Side-chain replacements in a helical minibinder modelled against DnaA

A phenylalanine on one helix of the target, flanked by isoleucine and proline side chains, marked the site examined here. The target was a sequence from Flavobacterium DnaA, the chromosomal replication initiator protein, and the binder was a minibinder of 92 residues. All structures and effects on binding described here came from structure prediction, and should be read as presumably sensible estimates rather than measurements.

Target sequence: MKNFWNWFLDNQHSFKNLINETSQNQSYIIYWIKQNLNYYCRELDFMIVFPKTSTDRFELIITANGNPEYFKQVIDLMDNAPVLKTWKFTASIDSKETIEKRINKLEHPLIIQDINLKQD

Starting binder sequence: SEELKEELKELWYELGYLYVAYVSSRQEYKEDAQEYKEIMSKGNKSEEDIEEAKDLLEEMKEIKETLKKVEEKIPEVEEEIEEVKEEIEEEN

A model of the two together, with the target as the first chain:
């Protein structure tokens, strides 16, 4: 878990610029976020929600995708998350589908997640 | 039995919600503590700085009360889970 957060801290500027990257670079960055998360626990997934205004924070959501066997792993990882002024770190037990529906009801965020890892 | 398996699933979700409450409360506390520390590190503090610091301390106190309740409930749910797991094993 400390390995993930150290890697995240070293690379966070790339994650903040995801929306401005080429599709190819977005896929590359998303792939490595997924890989570093999977080094900790293969059953975990992530979503990045981009701020609507310059005063809002980026949000990294880590989820066990509704699988209760891995709730503890989410919590242990997230309890070690750093305090950063530009990031909100959110633990979730919900499936990515449920999380997306909730976020989309807010009518504003750009969501980056592992969807692009499959390469169309 | 299928009834015990459903009870176990419900207990796991209850525990998951408690874990989420625990982590979100601890993160909020850490954020408040960092902000408080930044204010208190100023050489010259305004009246607004002092009032903000007081508000942060009160918020941190409320978060600690929430954490105490969550921390007391978590082991209770964990014990219930182990009891149900033992009942399932005894059926086999």
């Amino acid at each position: 878990m400390k390995n993930f957060w150290n890697w995240f801290l070293d690379n966070q500027h790339s994650f903040k610029n995801l929306i401005n990257e080429t599709s190819q670079n977005q896929s590359y960055i998303i792939y490595w976020i997924k890989q570093n998360l999977n080094y900790y626990c293969r059953e975990l997934d992530f979503m990045i929600v981009f701020p609507k205004t310059s005063t809002d924070r980026f949000e990294l959501i880590i989820t066990a995708n509704g699988n209760p066997e891995y709730f503890k792993q989410v919590i242990d990882l997230m309890d070690n998350a750093p305090v950063l002024k530009t990031w909100k770190f959110t633990a979730s037990i919900d499936s990515k589908e449920t999380i997306e529906k909730r976020i989309n009801k807010l009518e504003h965020p750009l969501i980056i997640q592992d969807i692009n890892l499959k390469q169309d | 039995s299928e009834e015990l398996k459903e009870e176990l699933k419900e207990l796991w979700y209850e525990l998951g919600y408690l874990y989420v409450a625990y982590v979100s409360s601890r993160q909020e506390y850490k954020e408040d503590a960092q902000e408080y520390k930044e204010i208190m590190s100023k050489g010259n503090k305004s009246e607004e700085d002092i009032e903000e610091a007081k508000d942060l301390l009160e918020e941190m106190k409320e978060i600690k009360e929430t954490l105490k309740k969550v921390e007391e409930k978590i082991p209770e749910v964990e014990e219930e889970i182990e009891e149900v797991k033992e009942e399932i094993e005894e059926e086999n």

The starting binder met the target with its first helix. Binder Trp12 lay against target Pro68, Tyr13 hydrogen-bonded to the backbone of target Gly66, and Tyr17 rested on target Ile93. Binder Tyr19 covered target Phe71, Lys72 and Ile75, and Val23 met target Ile75, Met78 and Asp79. Further along, binder Gln27 and Lys30 hydrogen-bonded to the target backbone, while Arg26, Glu31 and Glu38 formed salt bridges with target Asp79, Arg57 and Lys85, respectively. Each mutant was made from, and compared with, the best design up to that point, termed the current lead.

The first mutant, Q34N, scored level with the starting design. Binder Gln34 had rested against target Val83, which asparagine, a methylene shorter, only grazed. Binder Tyr19 also lost contact with target Lys72, but these losses carried no evident cost.

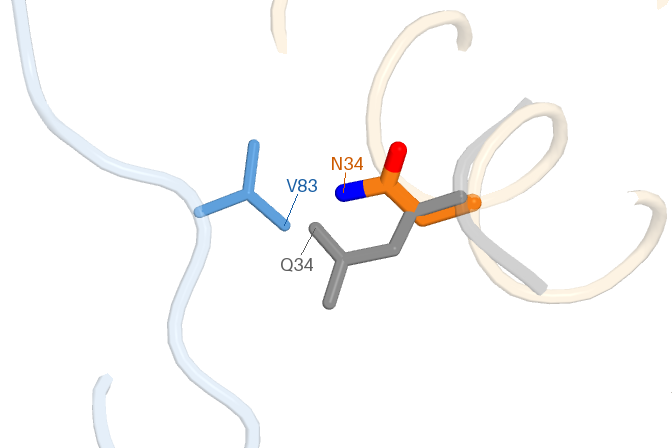
Binder replacement Q34N beside target Val83, with the old side chain in gray, the new one in orange and the target in blue. Only one of the repeated predictions is pictured each time, with dashes for its possible hydrogen bonds; only those that persist from model to model count as bonds in the text.

Q34M likewise made no appreciable difference to predicted binding. Methionine lay against target Val83 as glutamine had, so a more hydrophobic partner for this loop residue appeared to offer little, and Gln34 was retained.

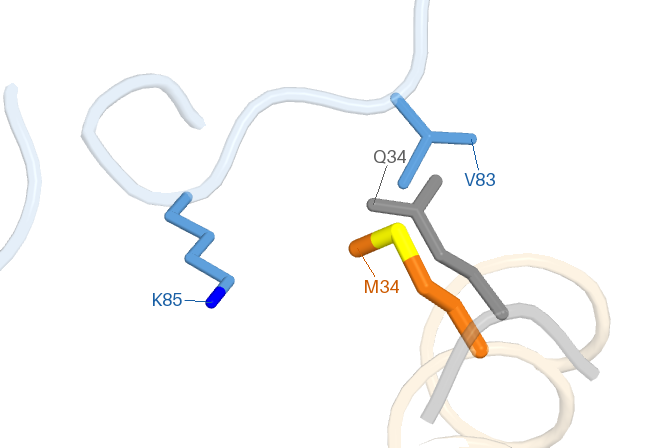
Q34M with target Val83 and Lys85.

The Y19I mutant was a far poorer predicted binder. The tyrosine had spanned Phe71, Lys72 and Ile75 on the target helix, whereas with isoleucine the binder could not be placed reliably. A short, branched side chain probably could not cover the surface served by a broad ring, despite being hydrophobic.

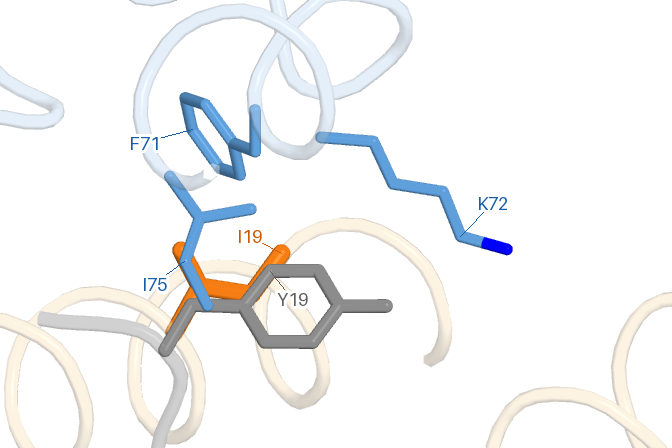
Y19I with target Phe71, Lys72 and Ile75.

Q27K scored far below the current lead, which was still the starting design. The amide of binder Gln27 had hydrogen-bonded to the backbone of target Pro82, and the lysine mutant gave no dependable model of the complex. A longer, charged side chain may have been hard to accommodate against this loop, although no new contacts were available to confirm that.

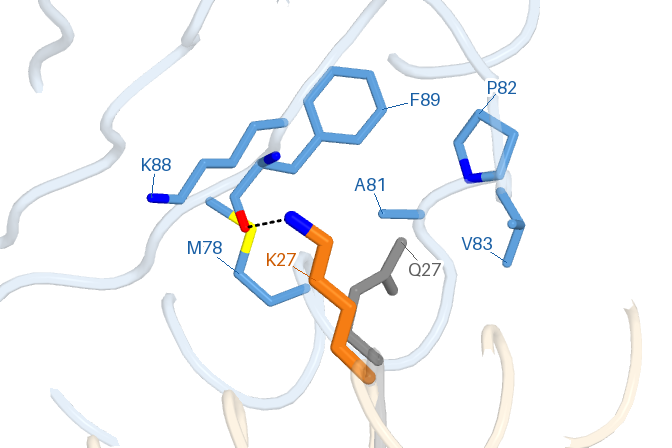
Q27K with target Met78, Ala81, Pro82, Val83, Lys88 and Phe89.

For K30A, the predicted effect was negative. Binder Lys30 had donated a hydrogen bond to the backbone of target Asp79 and lain against target Val83. Alanine could not make the bond and scarcely reached the valine. A new contact between binder Val20 and target Ser92 apparently did not compensate.

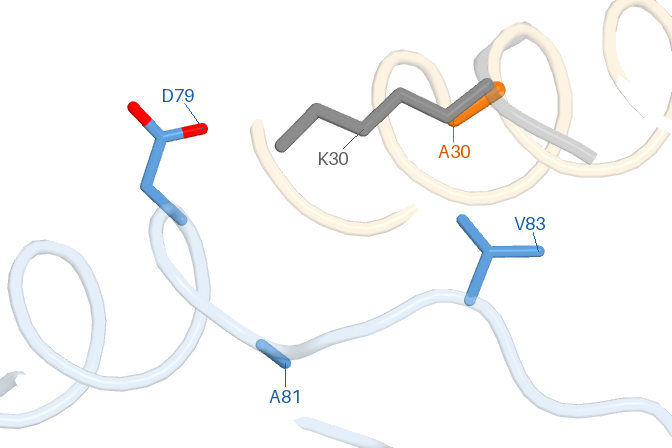
K30A with target Asp79, Ala81 and Val83.

Y19W gave a better predicted binder and became the current lead. Tryptophan engaged target Phe71, Lys72 and Ile75, just as tyrosine had, and binder Tyr17 gained a hydrogen bond to target Asp94. The larger indole may have covered the patch more fully. Together with the isoleucine result, this suggested that position 19 benefited from a broad aromatic face.

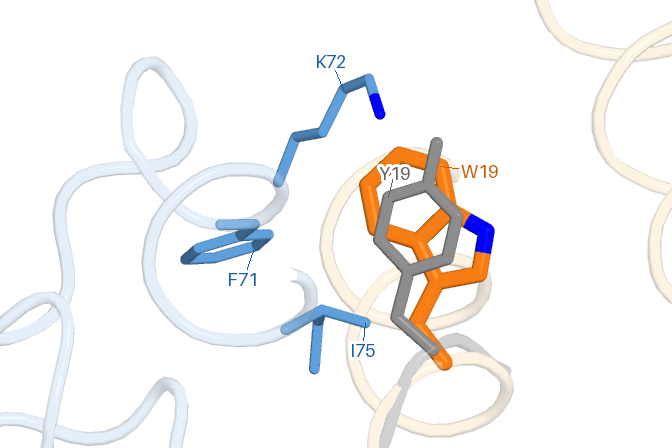
Y19W with target Phe71, Lys72 and Ile75.

The predicted effect of K73E, made on the Trp19 lead, was neutral. This position lay on the binder's second helix, where neither lysine nor glutamate made lasting contact with the target, and the charge reversal was not kept.

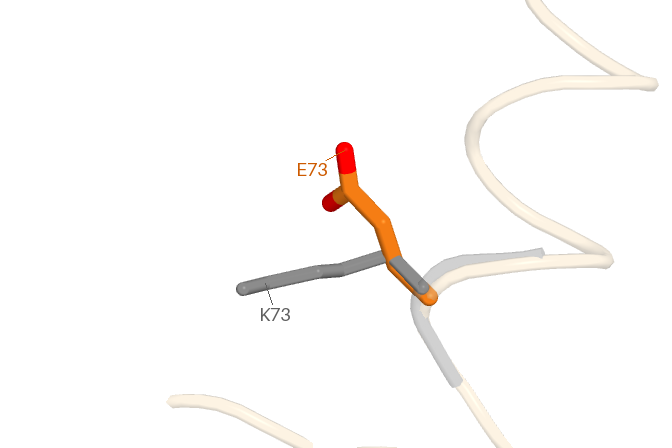
K73E on the binder, with no target residue near enough to be drawn.

K30R scored about the same as the current lead. Arginine preserved the hydrogen bond to the backbone of target Asp79 and added a salt bridge to its side chain, while binder Gln27 shifted its backbone hydrogen bond from target Pro82 to Met78. The added bridge may have been worth little because it was exposed to water, or because binder Arg26 already served that aspartate. Lys30 stayed.

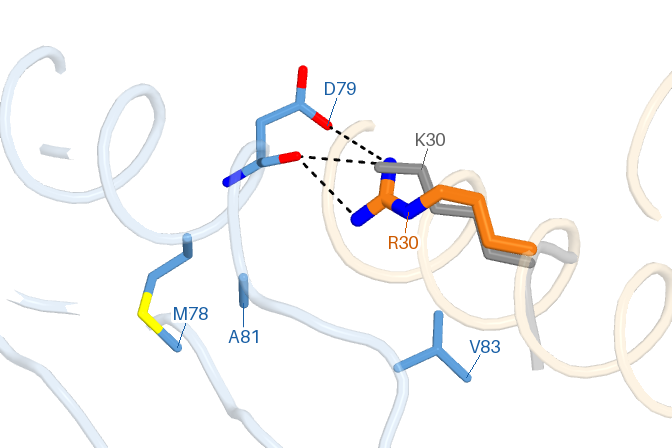
K30R with target Met78, Asp79, Ala81 and Val83.

G16S had a strongly negative predicted effect. Binder Gly16 had only brushed target Phe71 and Ile93, yet with serine no convincing binding arrangement emerged. The absence of a side chain probably let the helix approach these residues closely, leaving no room for even a small polar group. Sparse contacts therefore did not mean that a position was free to vary.

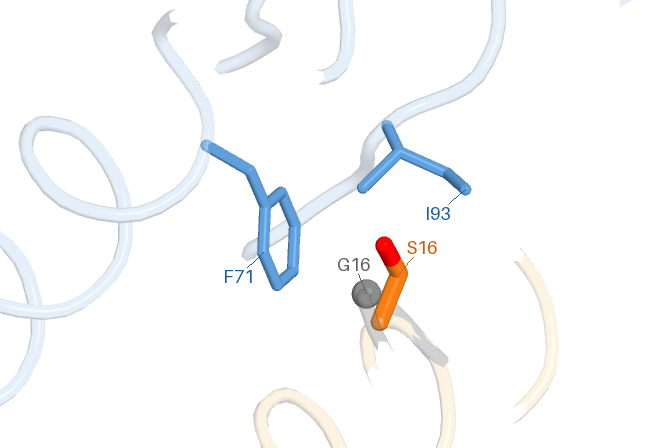
G16S with target Phe71 and Ile93.

The Y13F mutant scored above the current lead and replaced it, carrying Trp19 forward. In the preceding lead, binder Tyr13 had hydrogen-bonded to the backbone of target Gly66 and lain against Phe71 and Ile93. Phenylalanine gave up the bond but nestled among target Gly66, Pro68, Phe71 and Ile93. Removing the hydroxyl may have let the ring settle more snugly, and a hydrogen bond does not always repay the cost of taking a polar group out of water.

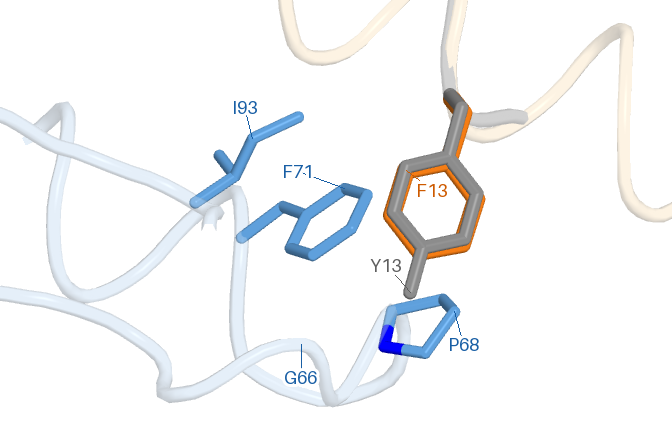
Y13F with target Gly66, Pro68, Phe71 and Ile93.

E38D left predicted binding essentially unchanged and was not adopted. Aspartate maintained the salt bridge that binder Glu38 had made with target Lys85, presumably because the flexible lysine could reach either acid.

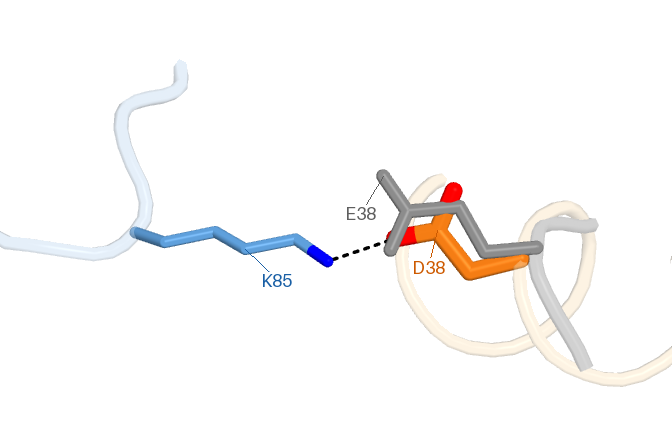
E38D with target Lys85.

With F13I, the design scored far below the current lead. Isoleucine kept only a glancing contact with target Ile93, where the ring had also engaged Gly66, Pro68 and Phe71. Elsewhere, binder Trp19 lost contact with target Lys72, and binder Lys30 gained a salt bridge with target Asp79. The likeliest explanation was that isoleucine lacked the reach and flat shape to fill the ring's place.

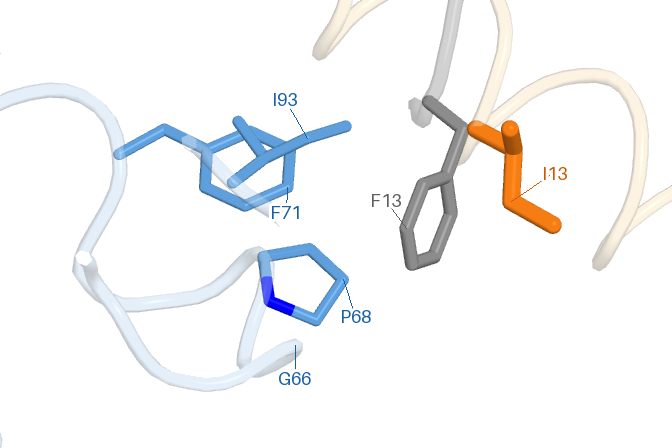
F13I with target Gly66, Pro68, Phe71 and Ile93.

The predicted effect of W12Q was positive, and Gln12 joined Phe13 and Trp19 in the current lead. Both tryptophan and glutamine rested against target Pro68, so the contacts did not explain the gain. A smaller polar residue may simply have suited a partly exposed position at the edge of the interface.

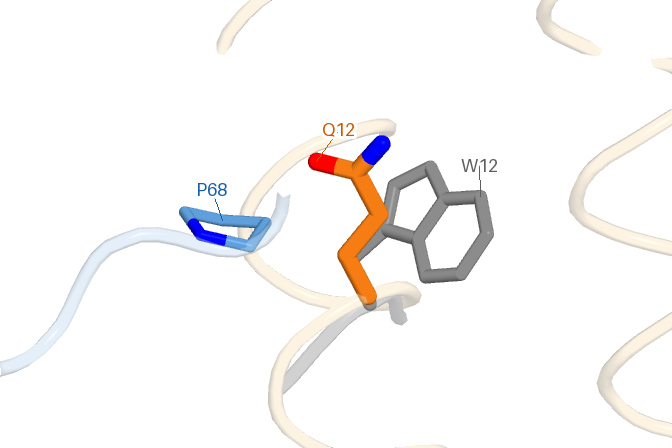
W12Q with target Pro68.

E28D scored on a par with this new lead and was set aside. Although position 28 belonged to the binder's first helix, neither acid engaged the target consistently.

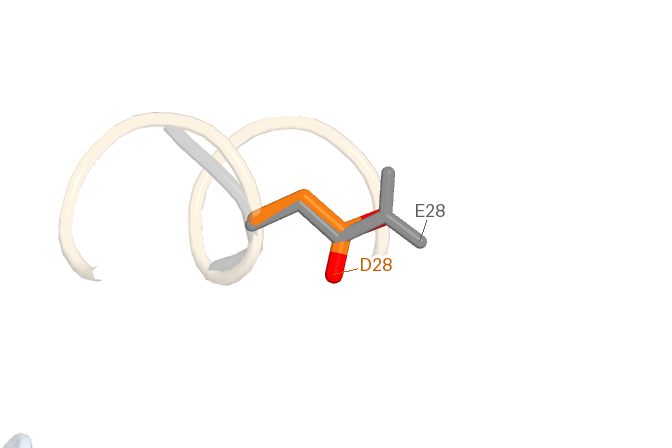
E28D on the binder, with no target residue close enough to appear.

F13I, now made in the presence of Gln12, gave a poorer predicted binder. As before, the ring's contacts dwindled to a marginal one with target Ile93, and binder Trp19 no longer lay against target Lys72. The decline was less severe this time, but phenylalanine was preferred with either neighbour at position 12.

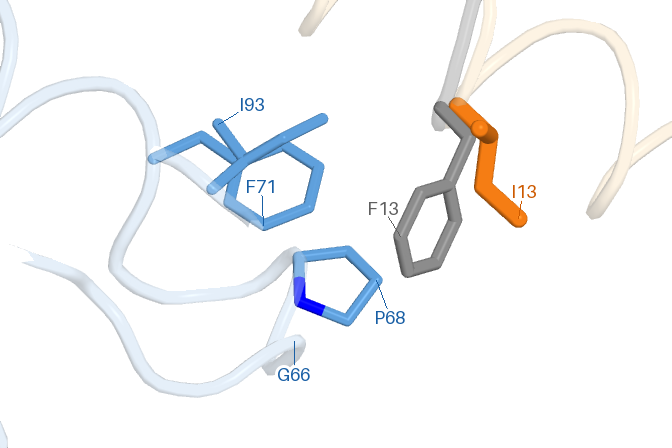
F13I with target Gly66, Pro68, Phe71 and Ile93.

The Y17K mutant was neither a better nor a poorer predicted binder. Binder Tyr17 had lain against target Ile93 and Asp94 and hydrogen-bonded to the latter, whereas lysine only skimmed Ile93. The contact between binder Val20 and target Ser92 also disappeared. These interactions seemed to contribute less than their appearance suggested, although the current lead kept its tyrosine.

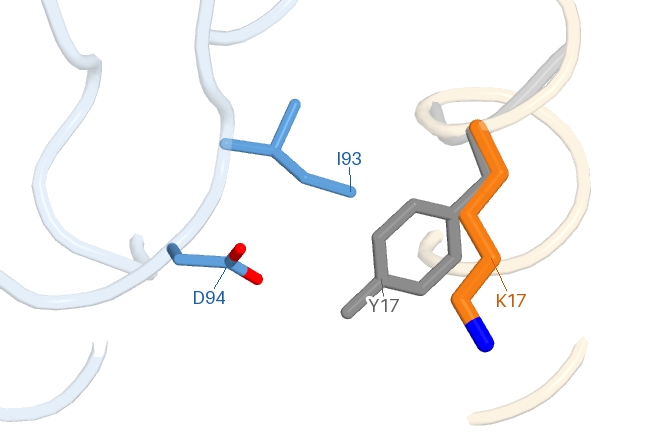
Y17K with target Ile93 and Asp94.

Repeating K30R on the lead containing Gln12 and Phe13 again had a neutral predicted effect. Arginine held the backbone hydrogen bond to target Asp79 and added the salt bridge, but lacked the lysine's contact with target Val83. Since alanine had scored below lysine, the useful feature was probably a long side chain able to donate the backbone bond. Lysine was retained.

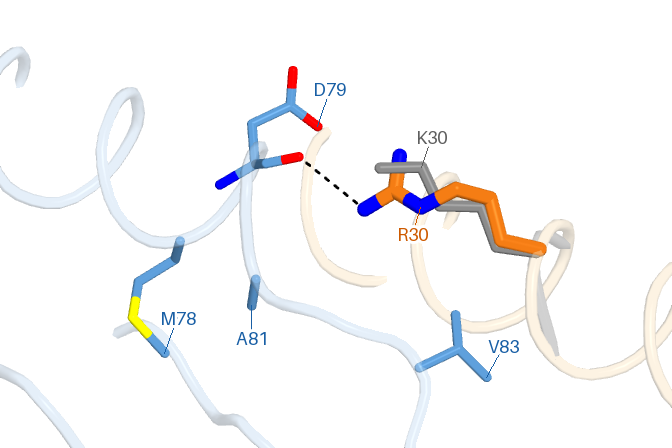
K30R with target Met78, Asp79, Ala81 and Val83.

K37D scored roughly level with the current lead and was not carried forward. Neither residue at this position on the binder's first helix had a persistent partner on the target, consistent with its tolerance of a reversed charge.

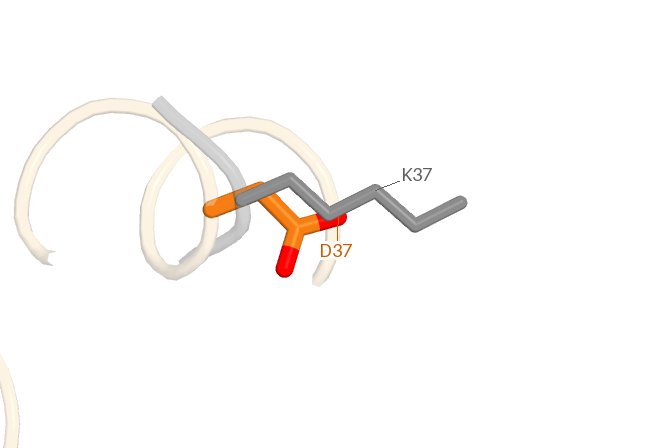
K37D on the binder, with no target residue within drawing range.

K73E, applied to the current lead, once more left predicted binding about where it was. Neither side chain on the second helix held a contact with the target. Binder Val20 lost its contact with target Ser92 without apparent consequence, and the replacement was not kept.

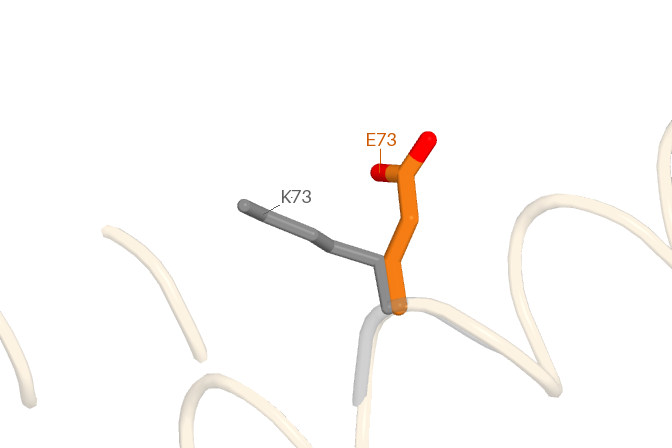
K73E on the binder, with no target residue near enough to be shown.

The best design overall thus combined Y19W, Y13F and W12Q. It was a far better predicted binder than the starting design, and its interface was modelled with confidence.

Final binder sequence: SEELKEELKELQFELGYLWVAYVSSRQEYKEDAQEYKEIMSKGNKSEEDIEEAKDLLEEMKEIKETLKKVEEKIPEVEEEIEEVKEEIEEEN

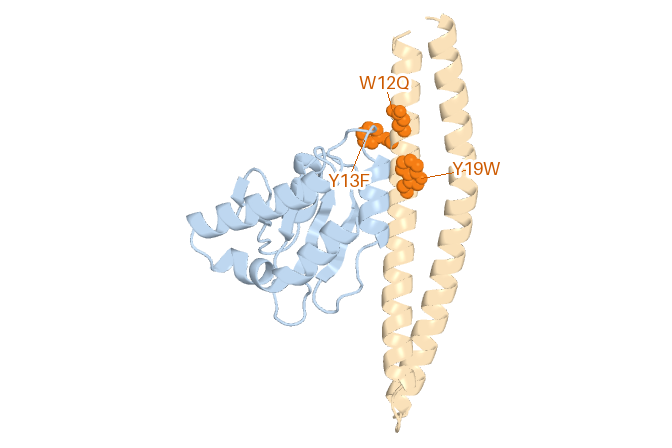
The whole final complex, with the target in pale blue, the binder in pale orange and the side chains changed by W12Q, Y13F and Y19W as orange spheres.

Taken together, the predictions favored a helix that presented aromatic rings on either side of a glycine to the surface around target Phe71. At binder position 13, phenylalanine suited the recess formed by target Gly66, Pro68, Phe71 and Ile93 better than tyrosine did. At position 19, tryptophan was the preferred cover for target Phe71, Lys72 and Ile75. Isoleucine was a poor substitute for either ring, and even serine was strongly disfavored in place of the intervening Gly16. The preference for aromatics did not extend to position 12, where glutamine scored above tryptophan beside target Pro68.

Further along the binder helix, the predictions favored glutamine over lysine at position 27, although its backbone hydrogen bond was not a steady feature of the final model. Position 30 was best served by a long hydrogen-bond donor, lysine or arginine, directed at the backbone of target Asp79, and truncation to alanine was unfavorable. Binder Val23, Arg26 and Glu31 remained in contact with the target but were never varied, so their importance was untested. Positions 17, 34 and 38 tolerated the replacements tried, as did the non-contacting positions 28, 37 and 73. The changes to avoid, on this computed evidence, were those that removed the rings at positions 13 and 19, crowded position 16, placed lysine at 27 or took away the donor at 30.